User: The target is a DinB family protein from Paenibacillus: MSFSPCHSIARQMDMVFVGNHWHASLRDLLMAVPPEEAIARPSQGGHTIYELLHHLMYSAEEVTHRLRGRAGQWDEARSWVENPVSLSDEEWSRTIQKYEDTRQTFRDAAVQLGDEALLECPPERQSKYEIVQQLIHHEAFHAGQIAYLRRLHGKEALL

The starting antibody Fv, numbered sequentially along its heavy (H:) and light (L:) chains, is: VH: QVQLVQSGSEVKKPGASVTVSCKASGYNFKNLHMHWVRQAPGQGLEWIGWIVMGNSLKNYGQKFEDRVSMTRETSISTAYMELRSLRSDDTAVYYCLTTPLGGLEPLEYWGQGTLVTVSS VL: DIQMTQSPSTLSASVGDRVTITCRASQTIELYLAWYQQKPGKAPNILIYKLDNLQNGVPARFSGGGSGTEFTLTISGLQPDDFATYYCQQDSYRTYTFGQGTKVEIK

This is the structural model for those sequences.
Amino acid sequence: MSFSPCHSIARQMDMVFVGNHWHASLRDLLMAVPPEEAIARPSQGGHTIYELLHHLMYSAEEVTHRLRGRAGQWDEARSWVENPVSLSDEEWSRTIQKYEDTRQTFRDAAVQLGDEALLECPPERQSKYEIVQQLIHHEAFHAGQIAYLRRLHGKEALL
Amino acid sequence: QVQLVQSGSEVKKPGASVTVSCKASGYNFKNLHMHWVRQAPGQGLEWIGWIVMGNSLKNYGQKFEDRVSMTRETSISTAYMELRSLRSDDTAVYYCLTTPLGGLEPLEYWGQGTLVTVSS
Amino acid sequence: DIQMTQSPSTLSASVGDRVTITCRASQTIELYLAWYQQKPGKAPNILIYKLDNLQNGVPARFSGGGSGTEFTLTISGLQPDDFATYYCQQDSYRTYTFGQGTKVEIK
């Protein structure tokens, strides 16, 4: 089978969320986190797992809009939600499911573009391929932060 | 090496409930992602649901949502699957199956199976 | 739940043949698709995980592939030990569903 950039993108997304040979999957990390850990703030400050997950969701939604031809309107403040005082099991499960749905929508949008549209590089703009690559790296980066936060909370590292 | 040991075979009447247990050893129980799967005689594999042993996350197959409950008792490293309102077409071998969370390579371990027979 | 449909349901083949089993998903799924082999009276054994990774001890004649909604298991140079029933299985969306199975029989 010949190489296809849009299918390569889909595989790379799967490697971060479902896993690869190098690190624990984001899915497994999230499944291991109970609600009280998700909202636990590190003693030194910084983001909670809950805040990071919502940030990832916002980022994926924004890039999906750009893939569909909408001009992106990134708002850093909106990418960070207020951390809740308490979080139920049901609320946390629904949040994880919403993120999974958001990723699926993004993955489908990338594949549906096809290779030509994905690789088109307008003057003075990044190609959609470059934007998607940046989102993949962003997800992997924050997956690493989530894994480390689990370690800080005294949990066994999944990687 | 995860070992999964299931409870013994059961014979039930239609309308009853059955609970199959699955005791795990050889791994940190709280990091197990436990699945339940069944296979009716001469038929294919059917996924029932999963439960994460270390928290309350679980999900059931659409076919079973109204009739199944999955629980665990961490102090004895045991997962449970209850199927209610049994019908004759629930006759099957029921398996627990685990894939440890965060593994770099999948390690899949199956219980020995529990035959549940539903007959009048 | 995502439905997984295998084809063919039964496949007759000879030792040495190249066989391909197809699995189609009802919607686009992520990378985590697995293939299992089951012999009569035995629990299934995993062959391939995460689309195209061979489980330890699985012969190199087995390979997996595909993307989107269409996935394949290929056996290059069928051996007597390969006459069994094969199942695909997905776990992309918090559900784990199996295809209905493909029985590979000796011709």

Advisor: Every structure and binding outcome here is computed, not measured.

User: Round one is L:Glu30→Lys in CDR-L1, with no reliable starting pose to show contacts. Would predicted binding get stronger?

Advisor: No, it would weaken. The pose remains uncertain, so contacts cannot explain why.

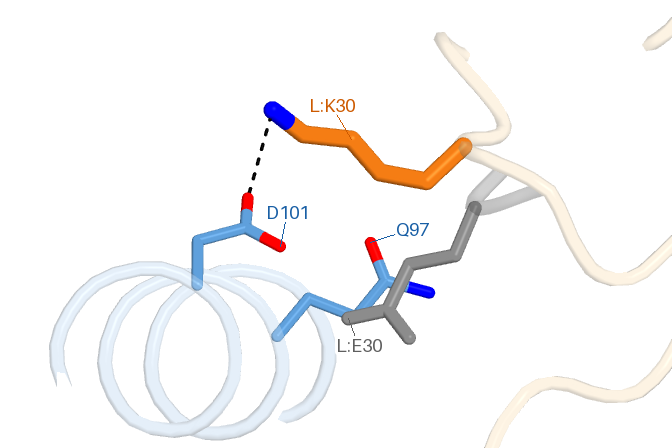
L:Glu30→Lys near target Gln97 and Asp101, old binder overlaid on the new pose, with the old side chain gray, the new orange and target residues blue. These views use one predicted model apiece and draw its polar contacts as dashes; the text counts only contacts that most of the models share.

User: Judge H:Gly102→Val in CDR-H3, again from the start: does predicted binding drop?

Advisor: Yes, it drops, and neither version docks convincingly.

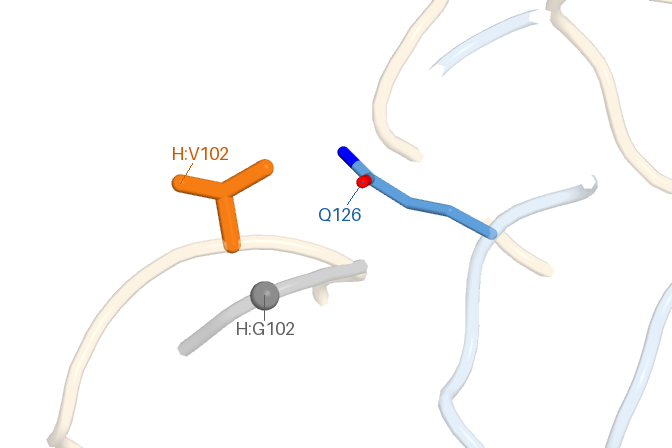
H:Gly102→Val, overlaid near target Gln126.

User: Would H:Leu101→Val with L:Arg94→Ser, both lacking known contacts, make modelled binding worse or better?

Advisor: Worse. There is still no dependable pose, and neither replacement can be blamed individually.

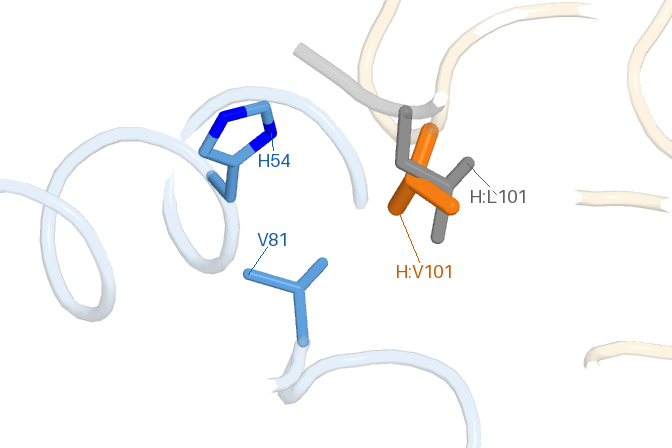
H:Leu101→Val, overlaid near target His54 and Val81.

User: If the binder carried only H:Leu101→Ile, would predicted binding strengthen?

Advisor: No, it would weaken. Even this conservative replacement loses ground, with no trustworthy structure to explain it.

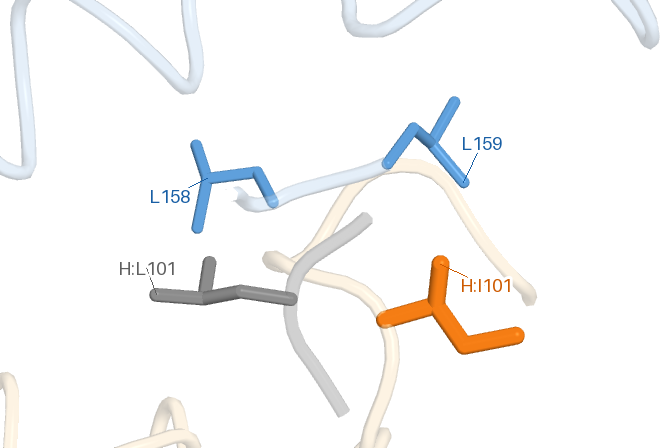
H:Leu101→Ile, overlaid near target Leu158 and Leu159.

User: Judge L:Thr28→Gln with L:Leu31→His, in the still unplaced CDR-L1: does computed binding drop?

Advisor: Yes, it drops. Docking stays unresolved, and the start remains the best design so far.

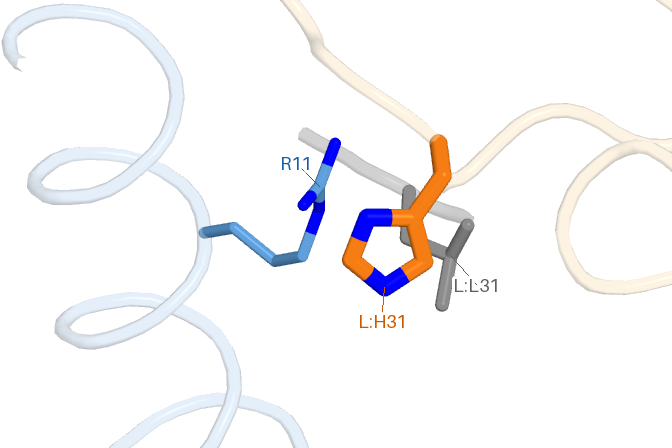
L:Leu31→His, overlaid near target Arg11.

User: Would L:Thr28→Val with L:Tyr93→Trp in CDR-L3, neither with established contacts, make predicted binding worse or better?

Advisor: Better, and both carry forward. A confident pose appears: L:Val28 rests against target His7 and makes a backbone hydrogen bond to Arg107, while L:Trp93 lies against target Phe17, Glu100 and Gln104. Added nonpolar surface may anchor the light chain, though the two replacements' effects cannot be separated.

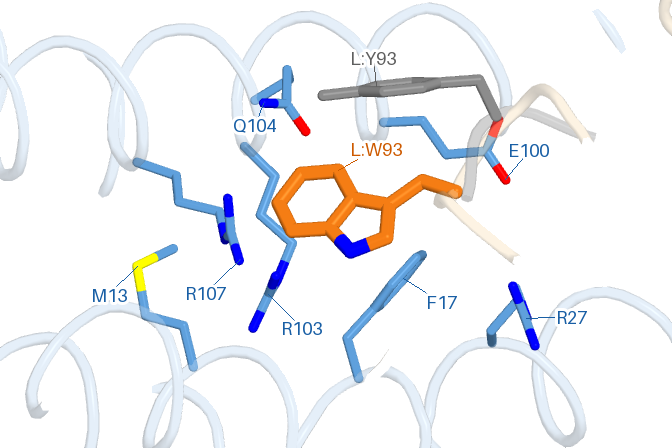
L:Tyr93→Trp among target Met13, Phe17, Arg27, Glu100, Arg103, Gln104 and Arg107.

User: L:Glu30 now sits against target His7, Ala10 and Arg11, forming a salt bridge with the arginine. Would L:Glu30→Pro strengthen predicted binding?

Advisor: No, it would weaken. Proline only grazes target Asp14. H:Leu104 gains target His21, but L:Val28 loses its hydrogen bond and L:Leu31 leaves target Asp14 and Met15. Losing the charge pair probably loosens the loop, and proline's rigidity may add to that.

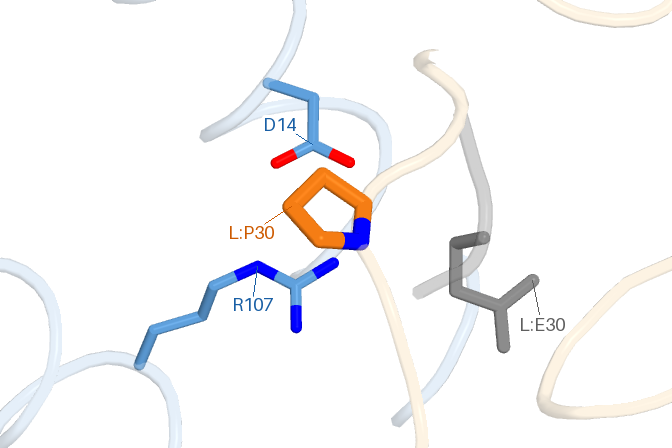
L:Glu30→Pro, overlaid near target Asp14 and Arg107.

User: L:Ile29 just brushes target Asp14 and Arg107. Judge L:Ile29→Gln: does modelled binding drop?

Advisor: No, it climbs, giving the best design so far. L:Gln29 makes a backbone hydrogen bond to target Arg107. L:Tyr32 reaches target Phe17, L:Trp93 reaches target Met31, and L:Ser67 hydrogen-bonds to target His7, although L:Asp91 loses its salt bridge with target Arg27. The loop may be settling into a better fit.

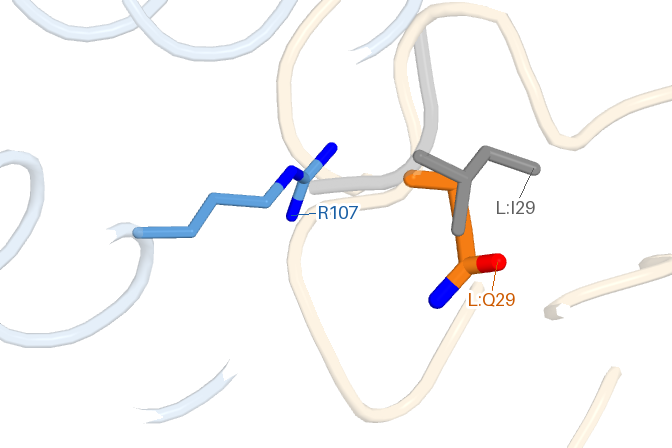
L:Ile29→Gln beside target Arg107.

User: H:His33 in CDR-H1 leans on target Met31. Would H:His33→Phe make predicted binding worse or better?

Advisor: Worse. Phenylalanine keeps that contact, but the new L:Tyr32 and L:Ser67 interactions vanish, and H:Leu104 leaves target Leu159. The larger, nonpolar ring may shift the binder without gaining anything.

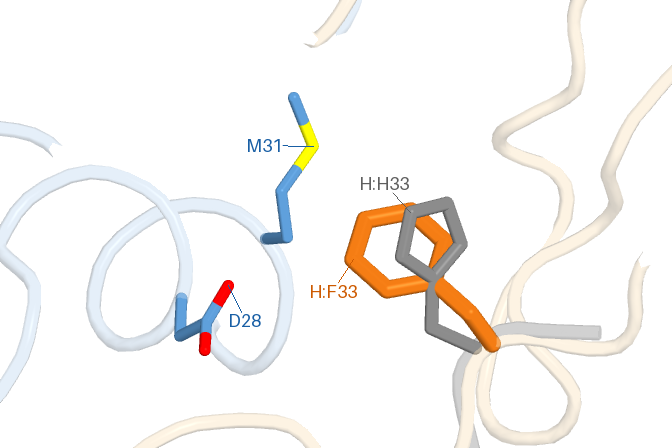
H:His33→Phe beside target Asp28 and Met31.

User: H:Val52 in CDR-H2 also touches target Met31. With H:Val52→Tyr, would computed binding get stronger?

Advisor: No, it would weaken. Tyrosine covers target Met31 and Ala32, but H:Leu101 loses that alanine, H:Leu57 loses target Ile96, and H:Gly102 loses its backbone hydrogen bond to target Asp28. The bulky ring seems to crowd out its neighbors.

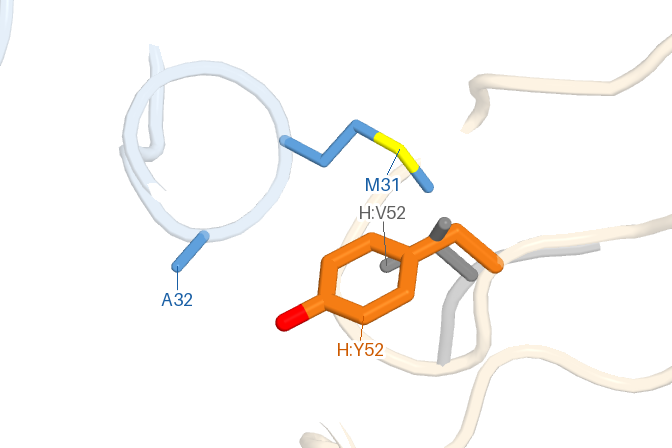
H:Val52→Tyr beside target Met31 and Ala32.

User: H:Asn28 has no lasting contact, while H:Leu101 covers target Asp28, Met31 and Ala32. Judge H:Asn28→Phe with H:Leu101→Val: does predicted binding drop?

Advisor: Yes, it drops. Neither new residue holds a contact. H:Leu57 loses target Ile96, and H:Leu104 loses target His23 and Leu159, although L:Leu31 gains target Val18 and the L:Asp91 salt bridge returns. Valine may lack leucine's reach, but this pair does not isolate its effect.

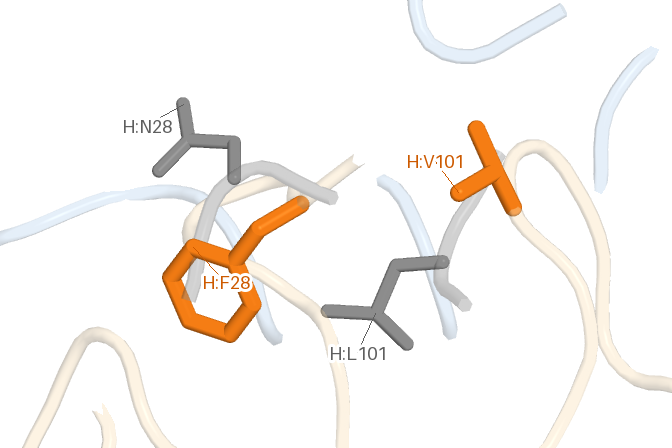
H:Leu101→Val and H:Asn28→Phe, overlaid, with no target residue close enough to draw.

User: L:Glu30 still meets target His7, Ala10 and Arg11. Would L:Glu30→Leu make modelled binding worse or better?

Advisor: Much worse, and the pose becomes unreliable. Leucine offers packing but cannot pair with target Arg11. Lysine and proline also lack the negative charge, suggesting that it matters here.

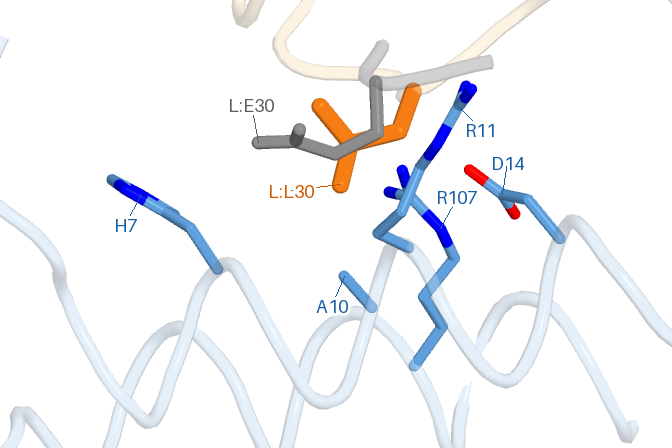
L:Glu30→Leu near target His7, Ala10, Arg11, Asp14 and Arg107.

User: H:Asn55 in CDR-H2 hydrogen-bonds to the backbone of target Met31. Would H:Asn55→Leu strengthen predicted binding?

Advisor: Yes, it would, and it carries forward. Leucine nestles against that methionine, H:Ser56 gains a backbone hydrogen bond to target Ser93, and H:Leu57 reaches target Gln97. L:Tyr32 trades target Phe17 for Arg107. Nonpolar packing apparently suits this spot better than the hydrogen bond.

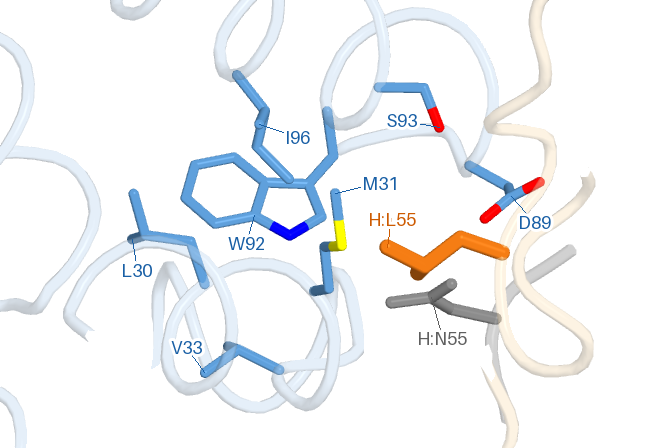
H:Asn55→Leu among target Leu30, Met31, Val33, Asp89, Trp92, Ser93 and Ile96.

User: L:Tyr96 in CDR-L3 has no consistent target contact. Judge L:Tyr96→Ser: does computed binding drop?

Advisor: No, it climbs, so serine stays, though it makes no stable contact either. L:Tyr32 leaves target Arg107 and hydrogen-bonds to Asp14, while H:Gly102 loses its bond to target Asp28. The benefit is presumably indirect, and the contacts do not clearly explain it.

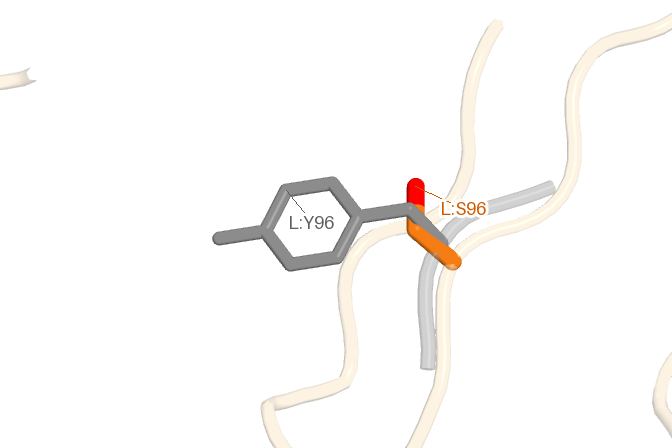
L:Tyr96→Ser, with no target residue close enough to draw.

User: Which design is best overall, and what does this target want?

Advisor: The best combines L:Thr28→Val, L:Ile29→Gln, L:Tyr93→Trp, L:Tyr96→Ser and H:Asn55→Leu, with a confident interface and far better predicted binding than the start: VH: QVQLVQSGSEVKKPGASVTVSCKASGYNFKNLHMHWVRQAPGQGLEWIGWIVMGLSLKNYGQKFEDRVSMTRETSISTAYMELRSLRSDDTAVYYCLTTPLGGLEPLEYWGQGTLVTVSS VL: DIQMTQSPSTLSASVGDRVTITCRASQVQELYLAWYQQKPGKAPNILIYKLDNLQNGVPARFSGGGSGTEFTLTISGLQPDDFATYYCQQDSWRTSTFGQGTKVEIK

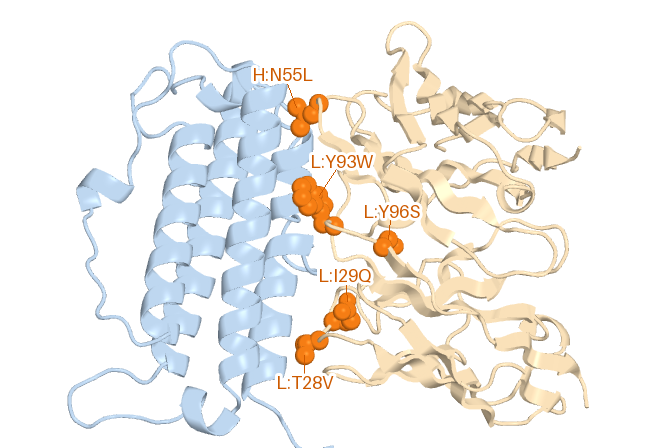
The final complex, target pale blue and binder pale orange, with side chains that differ from the start as orange spheres.

On the light chain, the predictions favor an acidic L:Glu30 facing target Arg11, with L:Val28 and L:Gln29 making backbone hydrogen bonds to target Arg107. L:Leu31 and L:Tyr32 cover target Asp14, the large aromatic L:Trp93 spans target Phe17, Met31 and Ile96, and the basic L:Arg94 pairs with target Glu100 and Asp101. Away from direct contact, small L:Ser96 is preferred to tyrosine.

On the heavy chain, they favor surrounding target Met31 with H:His33 and the aliphatic H:Val52, H:Leu55 and H:Leu101, while H:Leu57 meets target Ile96. They argue against removing the charge at L:30, placing larger aromatics at H:33 or H:52 and, more tentatively, using β-branched residues at H:101 or H:102.